# Fitting a minibinder to a Streptomycetaceae toxin deaminase

This site mixes charged side chains, many of them arginines, with aromatic and aliphatic ones. A binder has to cover greasy surface without leaving polar groups buried and unpaired. The target is the nucleic acid/nucleotide deaminase of a polymorphic system toxin from Streptomycetaceae, possibly a single domain of it. Every structure and binding effect here is computed, not measured.

Target: MTLAHAADGRPVVDVDDPATWPRSLADLIYTIADEADLDEPDLYVDLELTDREEQVRDLLRGRLLRAQHATRLLDHEADAIRAHGLRPLDAALVDDRLEQAHERGCLSDAEREVLRSQSMVVAGRQRVASREGQVCLTLSAEATSHGINGVWRLLSFWGGEAIYWQHCDDADGMAQRLRCLGRPALVTAYVDLASPGRHLVFKSVVHTFVGKAIGYAPANADVLYRNAIPPQHIESIAFPGDPAYDRLPGLPSA

Starting binder: MNLTKKEVFEVLSKFSLEIAEALDESESITDLVRAANEIQRKKSKILLDNGATPAEADLSPFI

Modelled complex:
């Protein structure tokens, strides 16, 4: 099997494809899986694997992890991601998205002002504090297809959680507007867990790999990535109609 | 599951705030991961107690 490489030459590891796992990593993960002797799915949730987290991260040094960022994009935003990469969430990102959408005629003056004033980055809401400074991704494409997770909202409502959170329960009005802006998109990107910052993989990197090794399809492989992702680490952007999007069941078609 | 969509959002929001606090307070990645796993167990128990399937109870507080 030929391993995928980022444009900078680093090999790419995909949790969903054990053939991409370095031998030393695969050996460790399968040893952990065998030692855990998991007969029942509920025992996976209770595994105490945190002592192995640094060891697993050390085995990933010099390699990138393939991950998916679920979002809803206007065409100029997709172009910006291809050209400049993914930016961590902050007030400047939210403001830039609103201003550019307004300048291109996608938002009226009134709509822009409502969305700006009620955004979680302006209102100082506690929930945005858990998101600020981060790019949120998942390490497993299968996790994007879970029918009740928040990925469906990320794909259905333009602007990200910082913009849509205040509106998404509204049957009419702004929620309807946000559902009509842009298209659902899966941005496939590469993350470097050894880069500066505290990158959390929820529940952990080691749990994510062990889950795959035992045939468990976790709904929960989230990366809270505390750096920007440069354009050379953007693999692709997939929309409805693209094979990479359409192969995942249950995602929004529009 | 016995929870409305709004109630699920409120549960997830509460636990995402706990993880954000852990991000600010933890001294190592191991401590952060341990805290996040404990928070996940509490969230999962609430959802299971309200009729969620194991897959539903495994929902991320961030998605």
């Amino acid at each position: 099997m030929t391993l995928a490489h980022a444009a900078d030459g680093r090999p790419v590891v995909d949790v969903d494809d054990p053939a991409t796992w370095p031998r030393s990593l695969a050996d460790l993960i399968y040893t952990i899986a065998d030692e855990a002797d998991l007969d029942e799915p509920d025992l996976y949730v209770d595994l105490e694997l945190t002592d192995r987290e640094e060891q697993v991260r050390d085995l990933l040094r010099g390699r990138l992890l393939r991950a998916q960022h679920a979002t809803r994009l206007l065409d100029h935003e997709a172009d910006a991601i291809r050209a400049h990469g993914l930016r961590p969430l902050d007030a400047a990102l939210v403001d830039d998205r609103l201003e550019q959408a307004h300048e291109r005629g996608c938002l009226s003056d009134a709509e822009r002002e409502v969305l700006r004033s009620q955004s979680m980055v302006v209102a100082g809401r506690q929930r945005v504090a858990s998101r600020e400074g981060q790019v949120c991704l998942t390490l497993s494409a299968e996790a994007t297809s879970h029918g009740i997770n928040g990925v469906w909202r990320l794909l259905s409502f333009w602007g990200g959680e910082a913009i849509y959170w205040q509106h998404c329960d509204d049957a009419d009005g702004m929620a309807q507007r946000l559902r009509c802006l842009g298209r659902p998109a899966l941005v496939t990107a590469y993350v470097d867990l050894a880069s500066p910052g505290r990158h959390l993989v929820f529940k952990s990197v080691v749990h994510t790999f062990v889950g795959k090794a035992i045939g468990y399809a976790p709904a929960n492989a989230d990366v809270l990535y505390r750096n920007a992702i440069p354009p050379q680490h953007i693999e692709s952007i997939a929309f409805p109609g693209d094979p990479a999007y359409d192969r995942l069941p249950g995602l929004p078609s529009a | 599951m016995n929870l409305t969509k709004k109630e699920v959002f409120e549960v997830l929001s509460k636990f995402s705030l706990e993880i954000a606090e852990a991000l600010d307070e933890s001294e190592s990645i191991t401590d952060l991961v341990r805290a996040a796993n404990e928070i996940q167990r509490k969230k999962s128990k609430i959802l299971l107690d309200n009729g969620a399937t194991p897959a539903e109870a495994d929902l991320s507080p961030f998605i």

The 63-residue binder presents two helices and a C-terminal tail. Swaps always name binder residues. Each candidate is built on and compared with the current lead, initially the starting binder.

## The two helices

Problem: Is Ser28Tyr + Thr30Tyr neutral for predicted binding?

Solution: No, it is severely detrimental, and the pair is dropped. Thr30, on helix 2, hydrogen-bonds to target Glu54, while Ser28, in the preceding loop, grazes target Arg198. With both tyrosines, no reliable pose emerges. Crowding is plausible, but neither swap is tested alone.

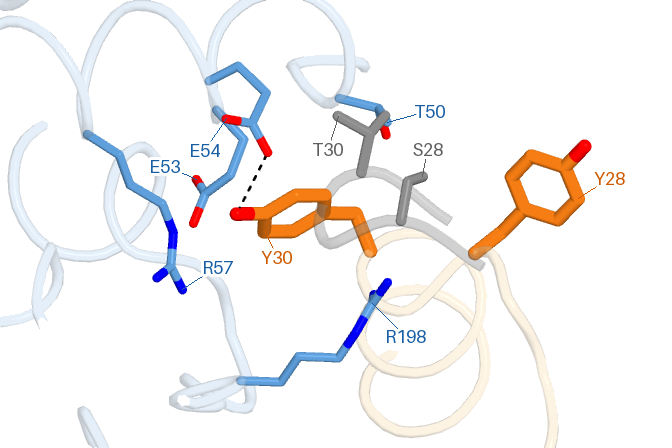
Ser28Tyr + Thr30Tyr near target Glu54 and Arg198, with old side chains gray, new ones orange and target residues blue. Only one of the repeated predictions is pictured each time, with dashes for its possible hydrogen bonds; the discussion ignores those that don't recur across predictions.

Problem: Would Ala20Tyr likely compromise the binder's hold?

Solution: Unlikely; the predicted hold is about the same, so alanine stays. On helix 1, Ala20 rests against target Ser130. Tyrosine reaches target Arg131 with a hydrogen bond and packs against Leu224, but the binder's tail loses two hydrogen bonds, perhaps cancelling the gain.

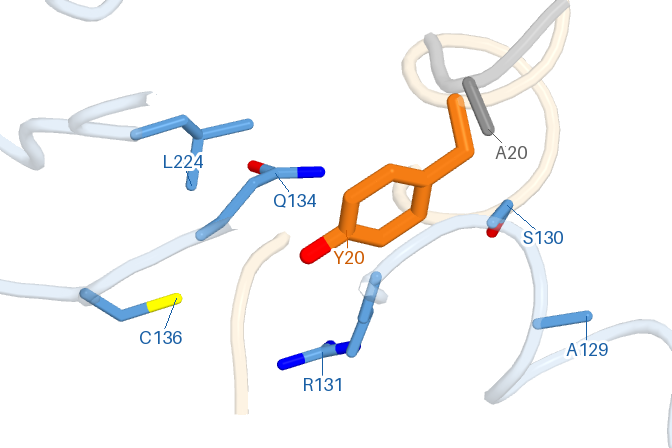
Ala20Tyr beside target Ser130, Arg131 and Leu224.

## The tail and the helix flanks

Problem: Pick the word for Ile63Asn's predicted binding: stronger or weaker?

Solution: Stronger, and this candidate becomes the current lead. The terminal isoleucine touches target Asn149, Gly150, Val151 and Asp222, with a backbone hydrogen bond to Gly150. Asparagine keeps only the Asn149 contact, so the contacts do not explain the gain. A polar residue may simply suit this chain end.

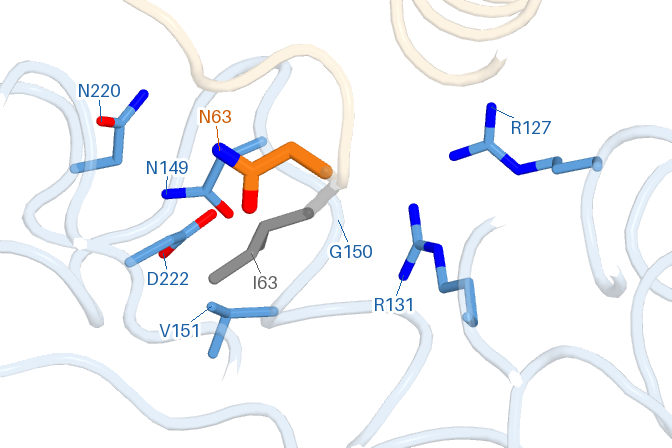
Ile63Asn near target Asn149, Gly150, Val151 and Asp222.

Problem: Is modelled binding impaired by Asp24Glu + Arg34Thr?

Solution: No, it is preserved, though the pair is not kept. On helix 1, Asp24 brushes target Arg226, and glutamate finds no steady partner. On helix 2, threonine replaces arginine's packing against target Thr50 with a hydrogen bond, apparently a modest exchange.

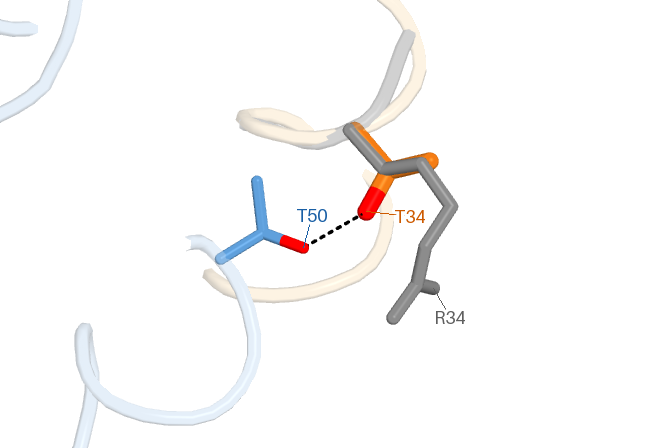
Arg34Thr beside target Thr50.

Problem: Before Ser44Phe goes on the order sheet, is it expected to hurt binding?

Solution: No, it is essentially neutral in the prediction, and serine stays. This helix 2 serine has no steady target contact. Phenylalanine reaches target Val45, but that contact may be too peripheral to matter.

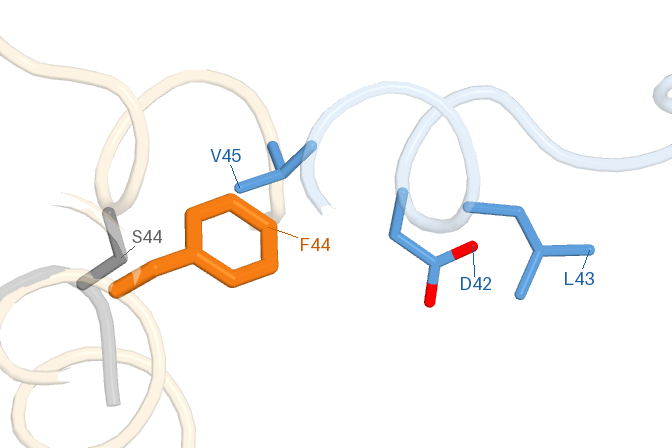
Ser44Phe near target Asp42, Leu43 and Val45.

Problem: Is Asp58Leu neutral as far as computed binding goes?

Solution: Yes, and the current lead stands. In the tail, Asp58 forms a salt bridge with target Lys203 and hydrogen bonds with Tyr216 and Asn220. Leucine instead nestles against target Tyr44, Val45 and Tyr216. Hydrophobic packing seems to compensate for the lost polar bonds.

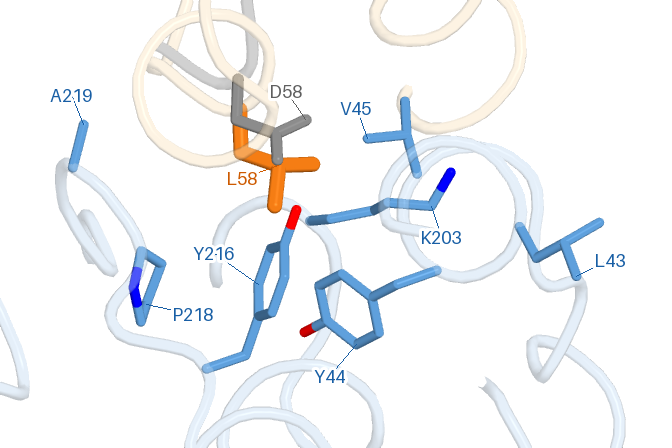
Asp58Leu among target Tyr44, Val45, Lys203 and Tyr216.

## Along the helices and back to the tail

Problem: Would Ile29Tyr likely loosen the binder's grip?

Solution: Yes, the predicted grip weakens, so isoleucine stays. Near the start of helix 2, Ile29 lies against target Glu54 and Arg57. Tyrosine retains only Arg57, and binder Thr30 trades its hydrogen bond with Glu54 for one with the target's Thr50 backbone. The ring probably unsettles this end of the helix.

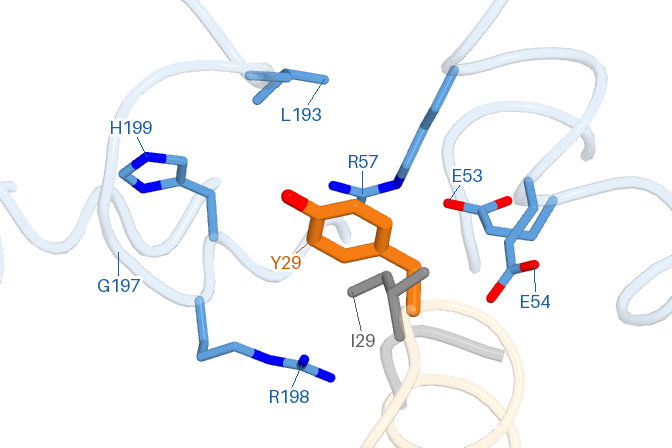
Ile29Tyr beside target Glu53, Glu54 and Arg57.

Problem: Is Ser26Asp + Ala36Tyr predicted to bind more strongly or more weakly?

Solution: More weakly, and the pair is discarded. Ser26, between the helices, makes a backbone hydrogen bond to target Arg198, which aspartate only grazes. On helix 2, Ala36 fits against target Leu200 and Phe202; tyrosine adds Leu224. The pose shifts, rearranging the contacts of helix 1. The ring may act as a wedge, although either swap could be responsible.

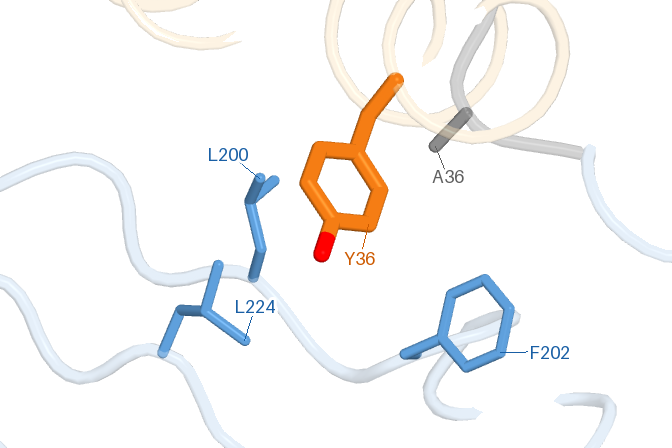
Ala36Tyr against target Leu200, Phe202 and Leu224.

Problem: Does Asp58Arg impair predicted binding?

Solution: No, it is preserved, and aspartate remains. Arginine gives up the bonds to target Lys203, Tyr216 and Asn220, but forms salt bridges with target Asp42 and Asp46 and touches Val45. With acidic, basic and greasy partners all in reach, this position seems to accommodate very different side chains.

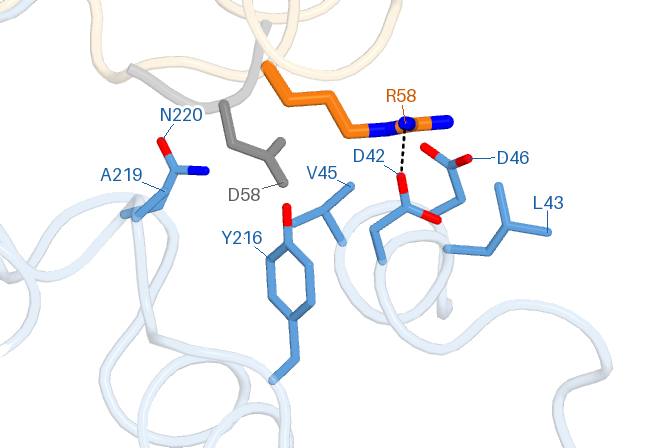
Asp58Arg near target Asp42, Val45, Asp46 and Tyr216.

Problem: Before ordering Leu17Pro + Asp58Val, should we expect it to hurt binding?

Solution: Yes, predicted binding suffers, and both swaps are dropped. Leu17 ordinarily contacts target Gln126, and Asp58 bridges to target Lys203, but this candidate has no dependable pose. Proline, which cannot donate a backbone hydrogen bond within helix 1, is the likelier cause, since position 58 tolerates leucine and arginine. Valine is untested alone, however.

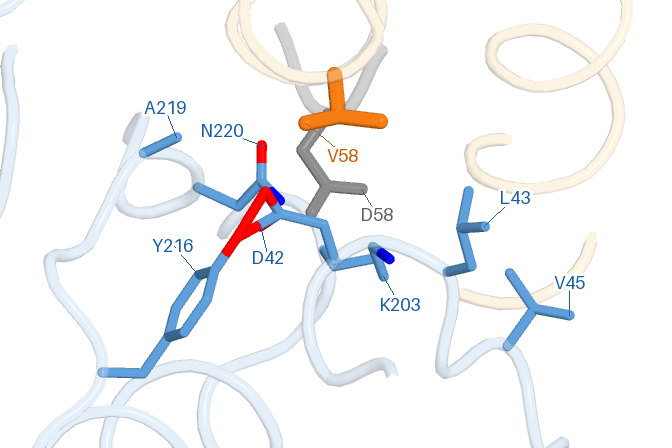
Asp58Val near target Val45, Lys203, Tyr216 and Asn220.

## The helix faces

Problem: Is Leu23Gln a neutral change for modelled binding?

Solution: No, it is beneficial, and it joins the current lead. Late in helix 1, leucine only skims its target neighbours. Glutamine hydrogen-bonds to target Gln134 and the Arg198 backbone while packing against Leu200 and Arg226. Its amide appears to satisfy polar groups that leucine cannot.

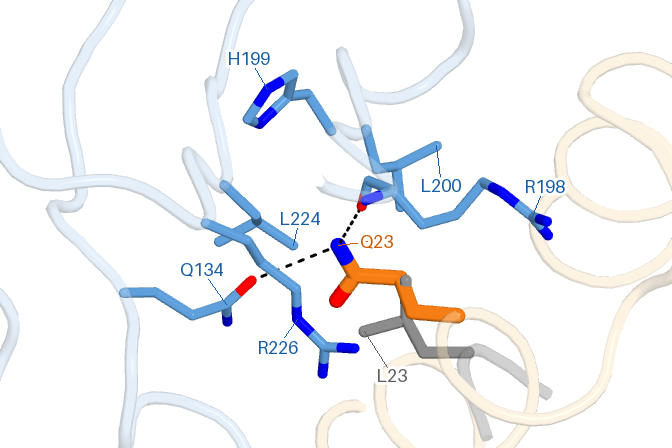
Leu23Gln among target Gln134, Arg198, Leu200 and Arg226.

Problem: Would Glu10Asp likely compromise the hold on the target?

Solution: Unlikely; the computed hold is about the same, and glutamate stays. Neither acid makes a steady target contact from this helix 1 position, so shortening the side chain presumably costs little.

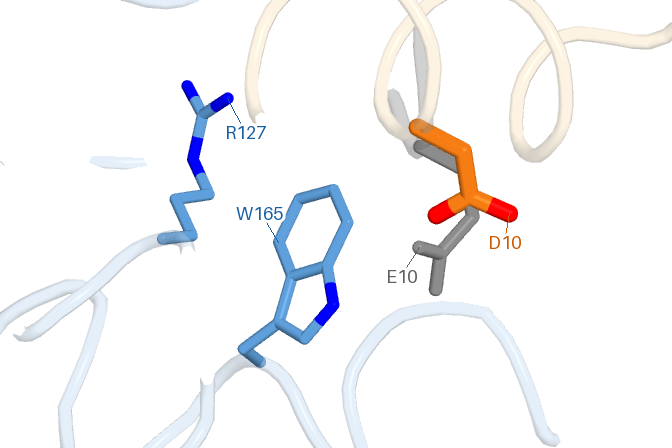
Glu10Asp with target Arg127 and Trp165.

Problem: Stronger or weaker: which describes Asn37Leu's predicted binding?

Solution: Stronger, and the swap is carried forward. On helix 2, asparagine touches only target Lys203. Leucine keeps that contact and adds target Leu47 and Phe202, plausibly burying a hydrophobic patch that suits an amide poorly. Binder Gln23 and Arg34 also gain hydrogen bonds, to the target's Leu224 backbone and Thr50 respectively.

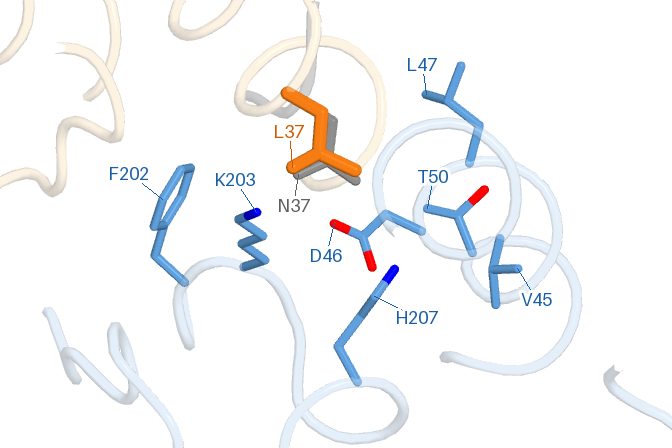
Asn37Leu among target Leu47, Phe202 and Lys203.

Problem: Is computed binding impaired by Leu32Asp?

Solution: Yes, severely, so leucine stays. From helix 2, Leu32 covers target Arg198 and Leu200. Aspartate forms a salt bridge with Arg198 but abandons Leu200. Binder Gln23 also loses its bonds to target Gln134 and Leu224, and binder Asp24 its salt bridge with target Arg226. One new charge pair seems poor compensation for the lost packing and polar network.

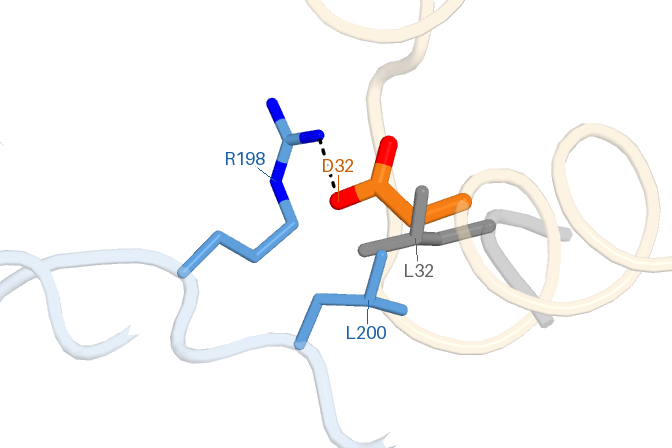
Leu32Asp beside target Arg198 and Leu200.

## The termini and helix 2

Problem: Before Thr4Ser + Lys43Tyr goes on the order sheet, is it expected to hurt binding?

Solution: No, it is predicted to help, and both swaps enter the current lead. Neither position 4, near the N-terminus, nor position 43, on helix 2, steadily contacts the target before or after. Elsewhere, binder Gln23 and Asp24 gain backbone hydrogen bonds to target Arg198, and binder Arg41 reaches target Leu47. The effect looks indirect, and neither swap can claim it alone.

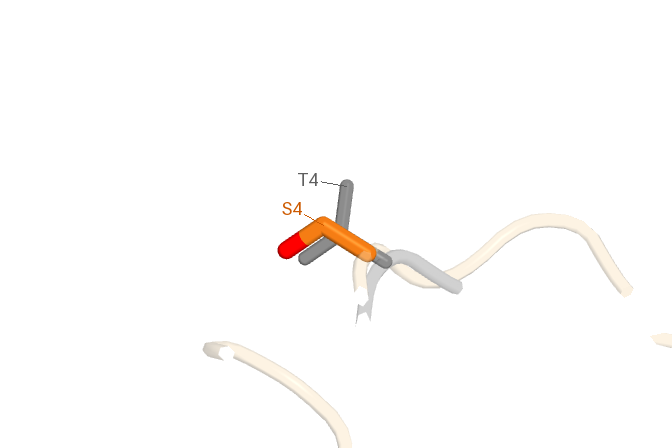
Thr4Ser, with no target residue close enough to draw.

Problem: Is Pro61Ala neutral for predicted binding?

Solution: No, it is strongly detrimental, and proline stays. Both residues pack against target Phe202, Asp222 and Leu224 and make a backbone hydrogen bond to Arg131; alanine even adds one to Asp222. Local contacts therefore do not explain the drop. Binder Ser16, Ala20 and Gln23 each lose a hydrogen bond, suggesting that proline's rigidity in the tail helps seat the whole binder.

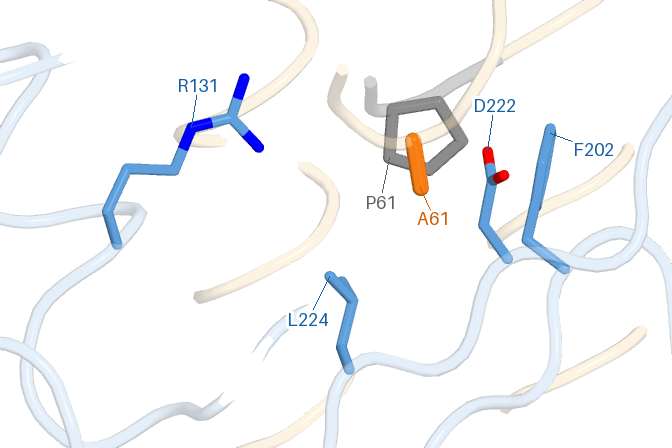
Pro61Ala among target Arg131, Phe202, Asp222 and Leu224.

Problem: Would Arg34Pro + Phe62Trp likely compromise the binder's hold?

Solution: Yes, the predicted hold is far weaker, and the pair is rejected. Proline still touches target Thr50 but loses arginine's hydrogen bond to it and the salt bridge with target Asp51. In the tail, Phe62 sits among target Cys136, Leu137, Thr138, Asp222 and Leu224. Tryptophan reaches Val151 and Leu154 but forfeits Thr138, Leu224 and the backbone bonds to Gly150 and Asp222. A distorted helix 2, an overfilled pocket or both could account for the result.

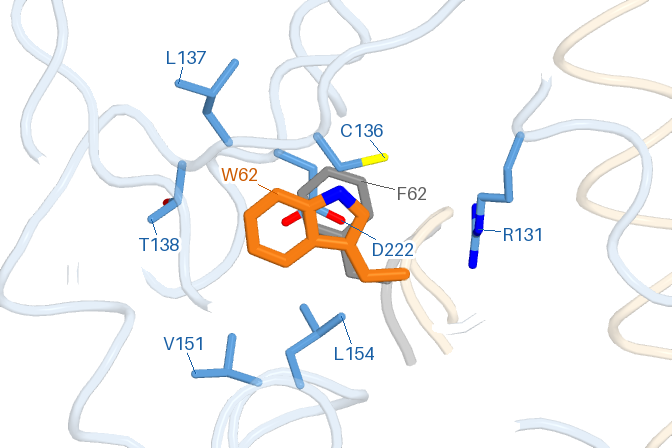
Phe62Trp among target Cys136, Leu137, Thr138, Val151, Leu154 and Asp222.

## What this target wants

The best design carries Thr4Ser + Leu23Gln + Asn37Leu + Lys43Tyr + Ile63Asn. Its predicted binding is far better than the starting binder's, and its interface is modelled with confidence.

Best design: MNLSKKEVFEVLSKFSLEIAEAQDESESITDLVRAALEIQRKYSKILLDNGATPAEADLSPFN

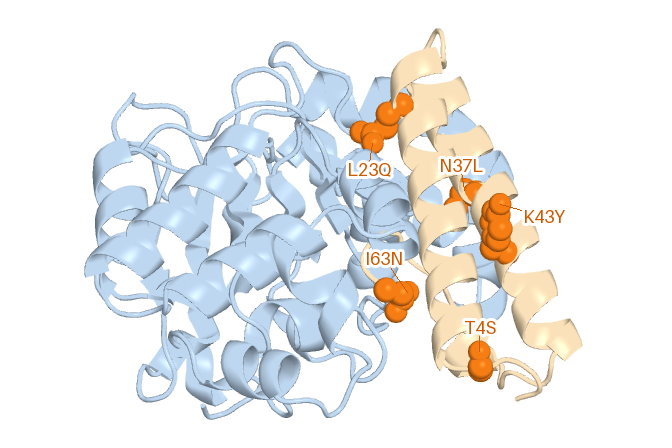
The whole final complex, with the target pale blue, the binder pale orange and side chains that differ from the start as orange spheres.

The predictions favor a hydrophobic face on helix 2: binder Leu32, Ala36 and Leu37 covering target Leu200, Phe202 and Leu47, with Ile29 rather than tyrosine against target Arg57. On helix 1, they favor glutamine at 23, bonding to target Gln134 and nearby backbone. Binder Ser16 and Asp24, though never varied alone, pair with target Arg127 and Arg226.

In the tail, the predictions favor rigid Pro61 and polar Asn63, with Phe62 occupying the pocket by target Cys136 and Leu137. Binder positions 10, 20, 44 and 58 accept the single swaps tried without clear benefit, while Ser4 and Tyr43 appear to help as a pair without steady contact.

They argue against an acid at 32 and against removing Pro61. Less certainly, because these come only in pairs, they discourage prolines within the helices, tyrosines at 28, 30 or 36, and tryptophan at 62.